# Pairing Strands and Covering Hydrophobic Surface on a TIGR02266 Protein

How can a small protein satisfy exposed backbone hydrogen bonds while covering the oily side chains beside them? That was the problem posed by this site on a TIGR02266 family protein from a Deltaproteobacteria bacterium. All structures and binding outcomes here were computed, not measured.

The target sequence: MPPPNPEDLRTGVRAPLRLRVDYERMNSFFADYTKNLSKGGTFIKTTRPLEIGARCQFSFTLPALSEPLVLEGEVTWQLSTDAARARNEDPGMGIRFLFKDAAAQRDFESLIEKMMEDSLGPDATRALLKRG

The starting 71-residue minibinder: QEPSSPNSLEVAFPGDPDDGNPDRITIEVDADGTATVEIRRRDGTVTVKEVEVESKNPLFVLFLLLQLALD

This is the structural model for those sequences.
């Protein structure tokens, strides 16, 4: 009988894809968000933007909220892959959130500001909000 | 909805079955940073990805994972 190989048959399932998010990336994201906040929306990077006027529904469940936050969004502009390459920018679509009333919008904005403070600290948060 | 649920985002895409869009994207992020991204296609097939994230900002992570799911 041959001696046993020290082989341990390891069915190595690779760990899930690791997405590294650091302070610089968070700061850049919140700067972009602050610019879009005056428009009440967000930008979603994609090579397959939806058509202008398309609707989608967002449902957020967050521990800070006692009930889900449901937002309807509308695509109001897009940047095609060709146009993005010409401008050295990312392709994608701009989505405007459709809030039921001003109170819903203020609640969402307060939630965003709180999350910015928790992630970046109050000084950086104030600087970003002043720019908007 | 459950108040103790992980952070999550569901995005529904109404539209025609042949428009090339997903039917629905569901993202859940546990408190330890483990995320599941589920992409349901118009034809009912489902792709699930597991992602490790290192950020404490739940809304930023949900939007970033949405961008990842759309590409």

The binder's first and fourth strands paired with the target's backbone, and its helix lay against hydrophobic side chains. Each variant was compared with the working design, the best so far. Edits always refer to the binder, and target residues are labelled as such.

## 1. Val51Gly and Asp71Leu

Val51, in the fourth strand, touched target Leu17 and Leu19; the terminal Asp71 hydrogen-bonded to target Thr47's backbone. The variant scored below the starting design. Glycine only grazed target Leu17, and leucine met target Lys45 and Thr46 without that bond. Either loss could have mattered.

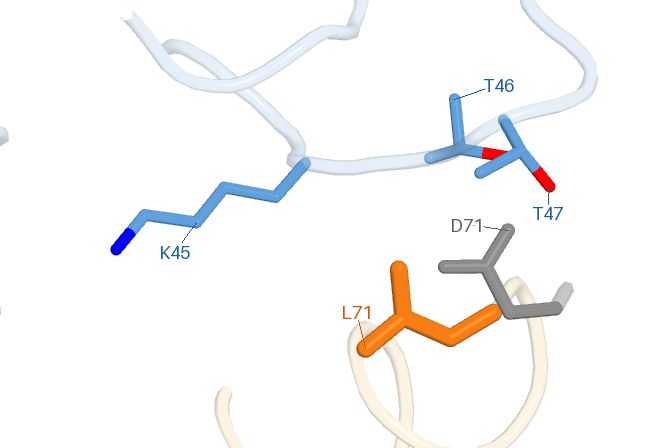
Asp71Leu near target Lys45, Thr46 and Thr47, with the old side chain gray, the new one orange and target residues blue. In every panel, a dashed line is a polar contact in that particular model; only those that persist from model to model count as bonds in the text.

## 2. Thr47Arg and Val51Ala

Thr47 had no steady partner, while Val51 covered the two target leucines. This pair scored about level with the working design. Arginine found no partner either and alanine merely brushed target Leu17, suggesting that valine's packing was dispensable.

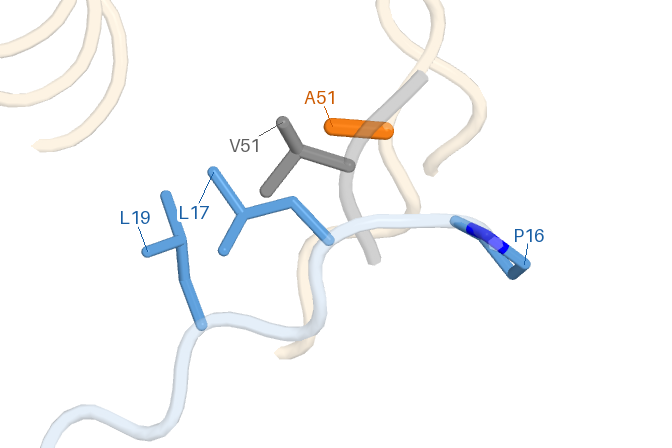
Val51Ala beside target Pro16, Leu17 and Leu19.

## 3. Asn57Asp and Phe60Tyr

Asn57, just before the helix, hydrogen-bonded to target Ser119 and Met115's backbone; helical Phe60 touched target Val21, Met26 and Phe29. The score hardly moved. Aspartate kept the serine bond and tyrosine still reached target Val21 and Phe29, perhaps preserving enough.

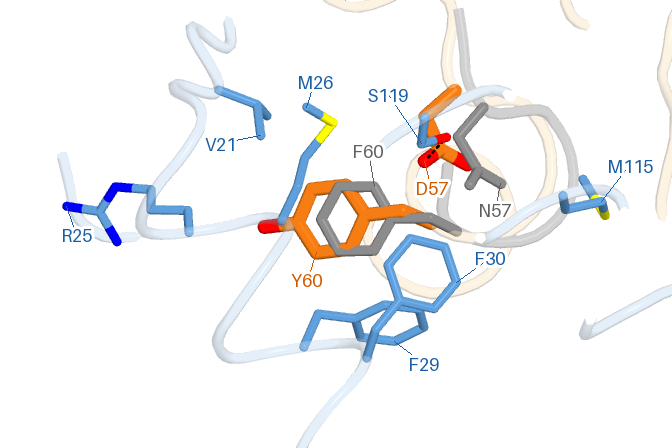
Asn57Asp and Phe60Tyr among target Val21, Met26, Phe29, Met115 and Ser119.

## 4. Glu2Ser and Ser8His

Glu2 had no regular contact; Ser8, in the first strand, bonded to target Thr61 through backbone and side chain. The result was essentially a tie. Histidine retained only the backbone bond, apparently the more useful one.

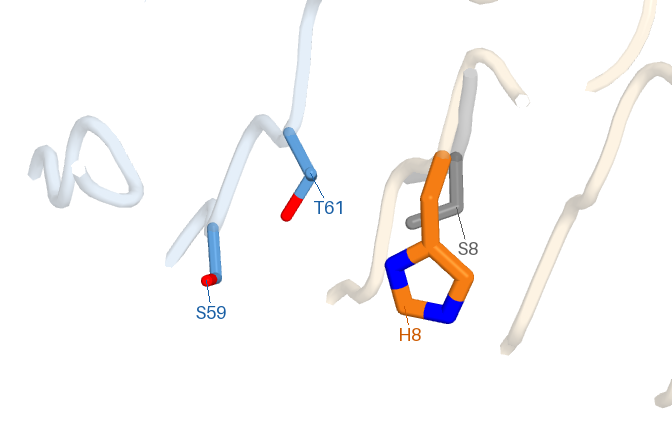
Ser8His beside target Ser59 and Thr61.

## 5. Glu54Lys and Gln67His

Loop residue Glu54 skimmed target residues 18–21. Helical Gln67 touched target Ile44 and Lys45, bonding to the latter's backbone. The variant scored above the working design and replaced it.

The pose shifted. Lys54 had no steady partner, but His67 nestled against target Phe29, Tyr33 and Phe43, with backbone bonds at target Phe43 and Lys45. Binder Asp71 now formed a salt bridge with target Lys45. A ring that also hydrogen-bonds plausibly suited this aromatic patch, though neither edit was tested alone.

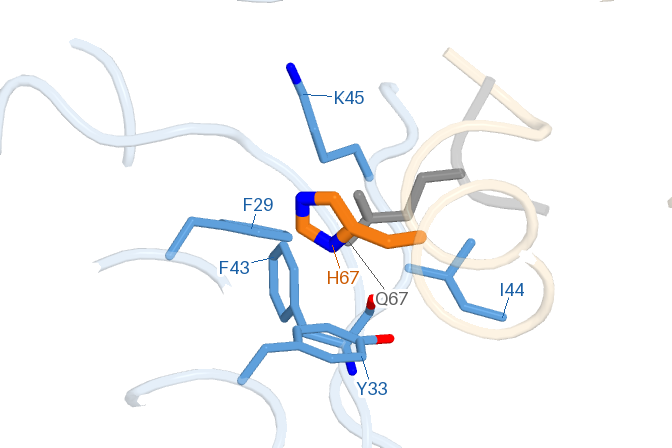
Gln67His among target Phe29, Tyr33, Phe43 and Lys45.

## 6. Lys49Arg and Asp71Gln

Lys49, in the fourth strand, had no stable contact; Asp71 paired with target Lys45. The score fell far below the working design's. No reliable placement emerged, although removing the negative charge was a plausible cause.

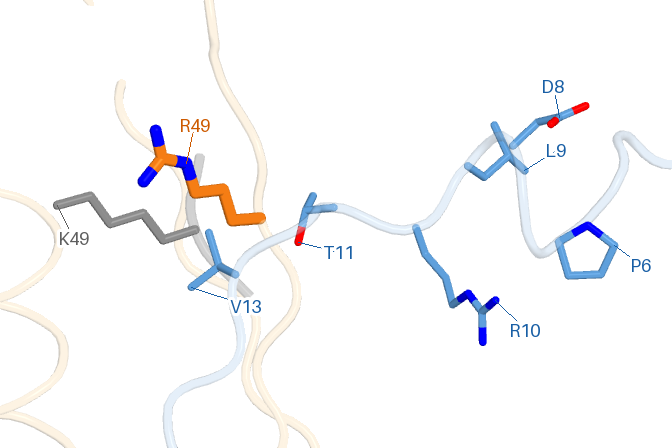
Lys49Arg near target Asp8, Leu9 and Arg10.

## 7. Leu59Tyr, His67Gln and Asp71Tyr

Helical Leu59 sat among target Phe60, Leu62, Leu111 and Met115, His67 in the aromatic patch, and Asp71 against target Lys45. Together the edits scored far lower. The model could not place the binder confidently; crowding at position 59, the lost ring or the lost charge might each have contributed.

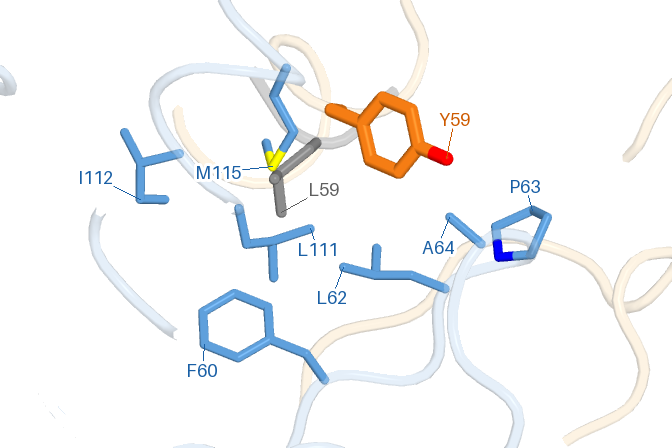
Leu59Tyr among target Phe60, Leu62, Leu111 and Met115.

## 8. Pro6Ser, Glu10Asn and Phe60Tyr

Pro6 grazed target Thr61, Glu10 paired with target Ser59's backbone, and Phe60 touched target Met26, Phe30 and Met115. This variant came in far below the working design. Strand pairing survived, but the pose moved and tyrosine kept only target Phe30. Since variant 3 tolerated tyrosine, the newer pose or the accompanying edits may explain the difference.

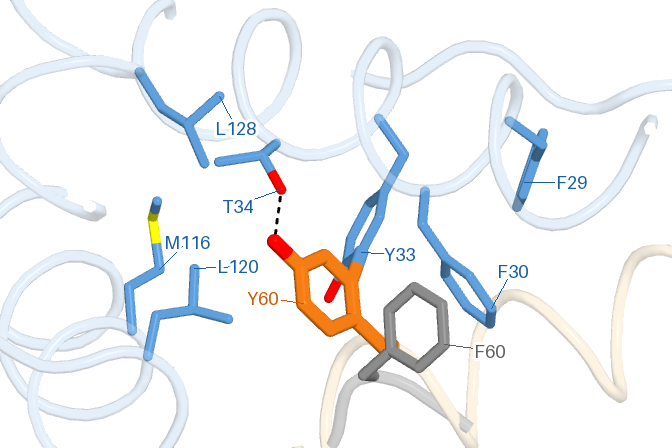
Phe60Tyr near target Phe29, Phe30 and Tyr33.

## 9. Glu10Lys, Glu50Phe and Phe60Ala

Glu10 paired with target Ser59, Glu50 lightly touched target Pro16 and Leu17, and Phe60 supplied hydrophobic cover. The score dropped far below the working design's. The binder's position became uncertain; deleting the ring at 60 was one possible reason.

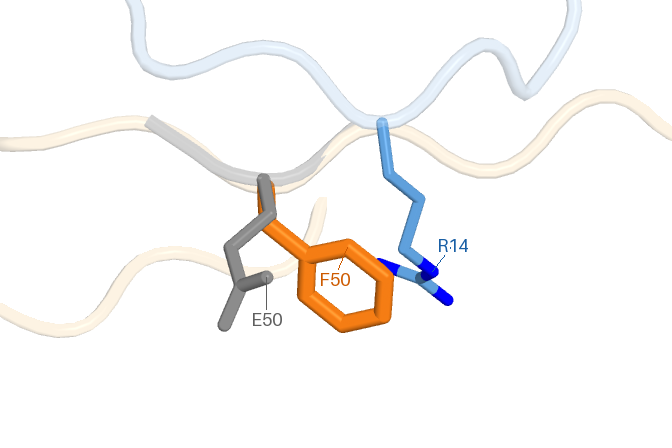
Glu50Phe near target Arg14, with the variant laid onto the earlier design's pose.

## 10. Glu10Arg, Ala69Val and Asp71Trp

Glu10 held its strand pairing, helical Ala69 had no steady partner, and Asp71 made the salt bridge. The variant scored much lower. Arginine kept the pairing, valine brushed target Lys45, and tryptophan spread over target Ile44, Thr46 and Met93. The pose shifted and His67 lost its bond to target Phe43, so added bulk apparently did not compensate.

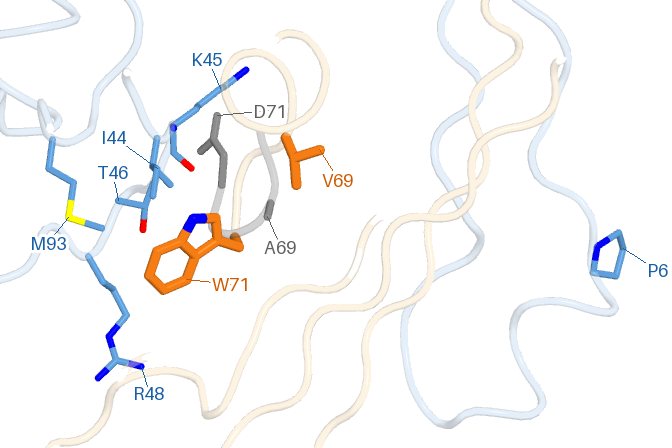
Asp71Trp and Ala69Val near target Ile44, Lys45, Thr46 and Met93.

## 11. Leu9Met, Leu59Ile and Leu64Gly

Leu9 rested on target Phe58 and Phe60, Leu59 in its hydrophobic cluster, and Leu64 on target Phe29. These edits scored far below the working design. Methionine kept both partners, but the pose shifted, isoleucine lost target Leu62 and Leu111, and glycine lost target Phe29. Glycine and β-branched isoleucine may also have weakened the helix.

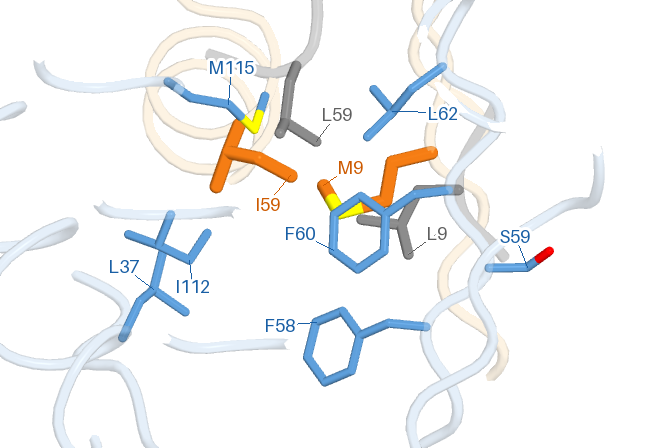
Leu59Ile and Leu9Met near target Phe58, Phe60, Ile112 and Met115.

## 12. Lys54Asp, Leu64Ala and His67Gln

Lys54 lacked a steady partner, while Leu64 and His67 both touched target Phe29. The combination scored below the working design. Aspartate skimmed target Leu19 and Val21, alanine met target Leu19, and glutamine returned to target Ile44 and Lys45. Leaving the aromatic patch was the likely cost.

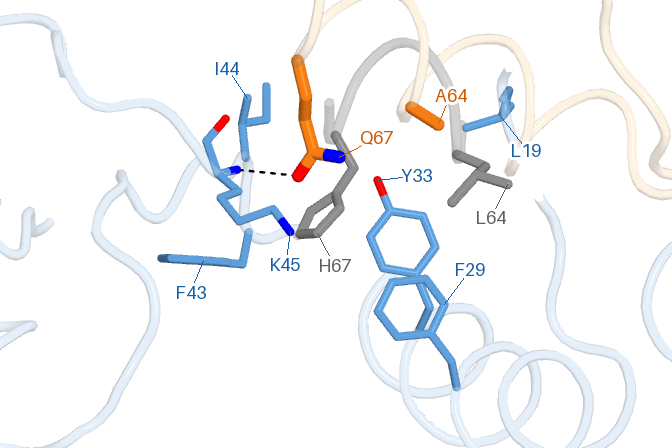
His67Gln and Leu64Ala near target Leu19, Phe29, Tyr33 and Lys45.

## 13. Asn7Ala, Thr47Arg and Asp71Gln

Asn7, in the first strand, touched target Leu62 and Pro63; Thr47 had no partner, and Asp71 paired with target Lys45. The variant landed far below the working design. Alanine kept target Leu62 and arginine stayed unengaged. Glutamine bonded to the lysine's backbone but could not form a salt bridge, a probable weakness.

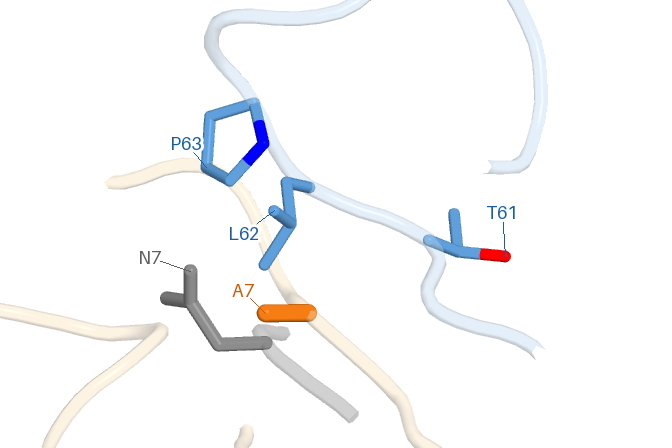
Asn7Ala beside target Thr61, Leu62 and Pro63.

## 14. Thr47Arg, Lys49Arg and Asp71Gln

Of the three original residues, only Asp71 had a steady partner, target Lys45. The score was far lower. Arg47 stayed unengaged, Arg49 brushed target Leu17, and glutamine offered only a bond to the lysine's backbone, again implicating the missing charge.

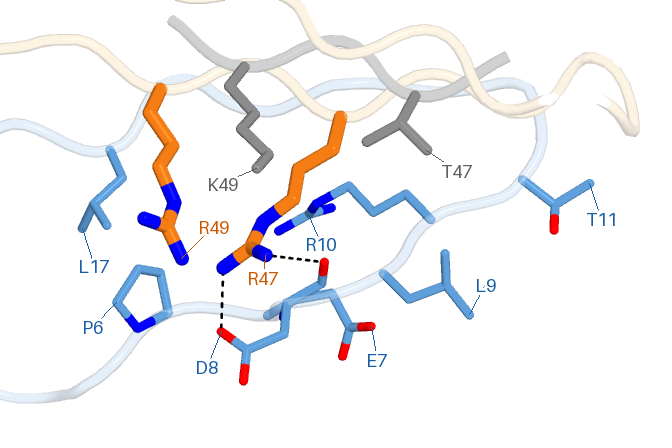
Lys49Arg and Thr47Arg near target Asp8, Arg10 and Leu17.

## 15. Pro6Ala, Lys49Arg and Asp71Gln

Pro6 grazed target Thr61, Lys49 had no stable contact, and Asp71 bridged to target Lys45. This set scored far below the working design. All three replacements made only glancing contacts. A new salt bridge from binder Glu52 to target Arg20 seemingly could not offset the losses.

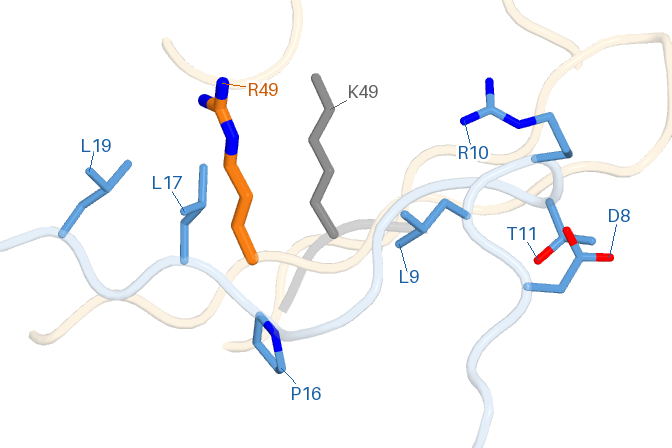
Lys49Arg near target Pro16, Leu17 and Leu19.

## 16. Ile39Val and Val51Ala

Neither Ile39, in the third strand, nor Val51 now touched the target consistently. The score stayed about even. Val39 remained unengaged and Ala51 just reached target Leu19, so there was probably little to lose.

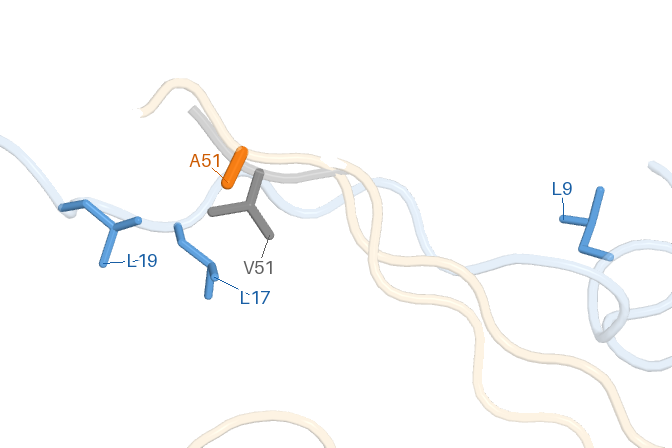
Val51Ala near target Leu9, Leu17 and Leu19.

## 17. Asn7Ala, Ala12Ile and Val51Ala

Asn7 touched target Leu62 and Pro63, Ala12 paired with target Gln57's backbone, and Val51 had no steady partner. The variant scored above the working design, and all three edits were carried forward.

Both alanines made only light contacts, isoleucine kept the pairing, and binder Asn57 switched its hydrogen bonding to target Asp118. The contacts did not clearly explain the gain, though isoleucine's preference for strands may have helped.

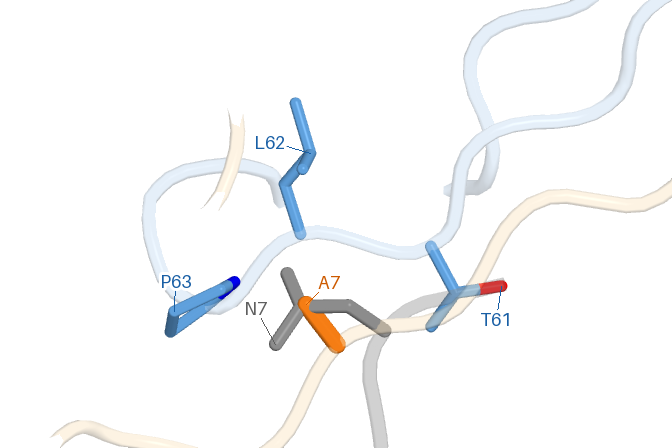
Asn7Ala next to target Thr61, Leu62 and Pro63.

## 18. Ala7Arg and Leu70Ala

Ala7 skimmed target residues 61–63; Leu70, just past the helix, covered target Ile44 and Thr46. The pair scored far below the working design. No dependable pose was found, perhaps because alanine left that surface bare or arginine fitted poorly.

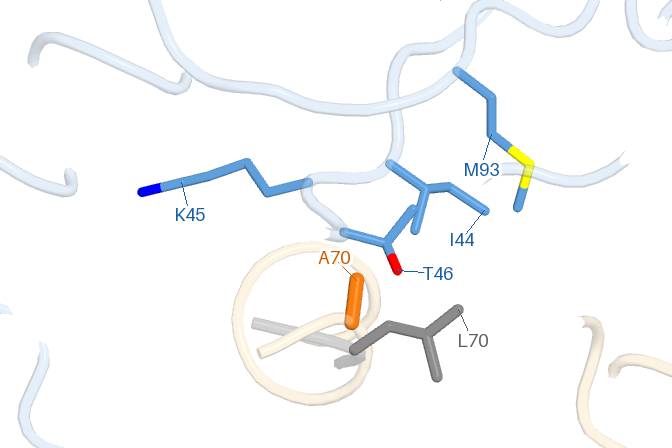
Leu70Ala near target Ile44 and Thr46, with the variant laid onto the earlier design's pose.

## 19. Ile12Leu, Leu68Asp and Leu70Asn

Ile12 paired with target Gln57, Leu68 leaned on target Arg25, and Leu70 covered target Ile44 and Thr46. The result scored much lower. Leu12 kept the pairing, but the pose shifted and neither polar replacement found a steady partner, suggesting that hydrophobic cover mattered here.

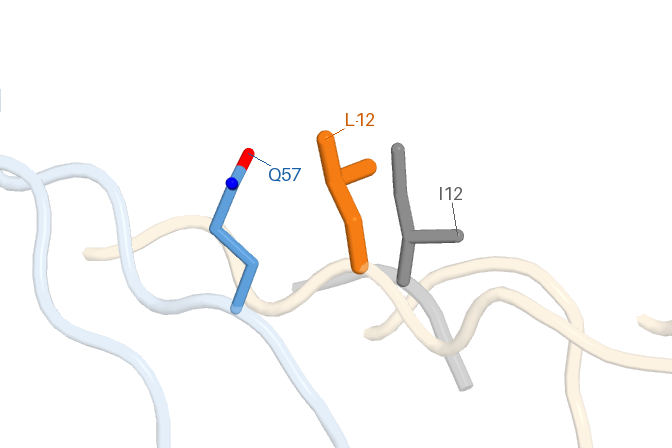
Ile12Leu beside target Gln57.

## What this target wants from a binder

Variant 17 was the best overall, scoring far above the start with a confidently predicted interface. It carried Asn7Ala, Ala12Ile, Val51Ala, Glu54Lys and Gln67His.

Its sequence: QEPSSPASLEVIFPGDPDDGNPDRITIEVDADGTATVEIRRRDGTVTVKEAEVKSKNPLFVLFLLLHLALD

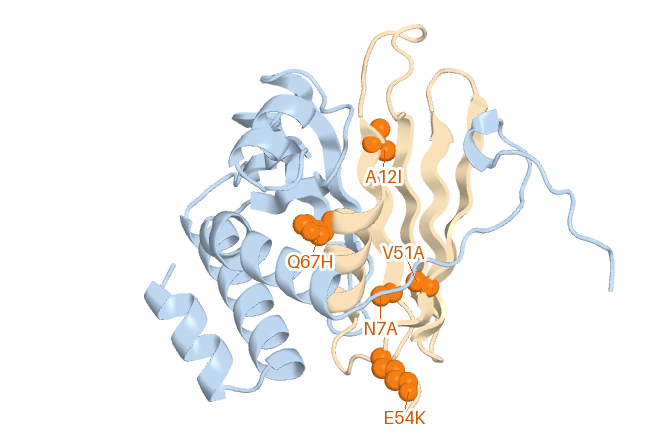
The final complex, with the target pale blue, the binder pale orange and side chains that differ from the start as orange spheres.

The predictions favored backbone pairing on both flanks: binder positions 8, 10 and 12 with target Thr61, Ser59 and Gln57, and positions 48 and 50 with target Leu17 and Leu19. Between these, they favored large hydrophobic side chains. Binder Leu9 and Val11 covered target Phe58, while Leu59, Phe60, Phe63 and Leu64 covered the surface around target Phe29, Phe60 and Met115. Binder Leu70 shielded target Ile44.

At the helix's end, the predictions favored histidine at 67, against target Phe29 and Phe43, and aspartate at 71, which finally formed salt bridges with target Arg25 and Lys45. They argued against removing that charge, shrinking positions 60, 64 or 70, or making 68 and 70 polar. Every variant replacing Asp71 scored lower, but all edits came in groups, so each single-position preference remains an inference.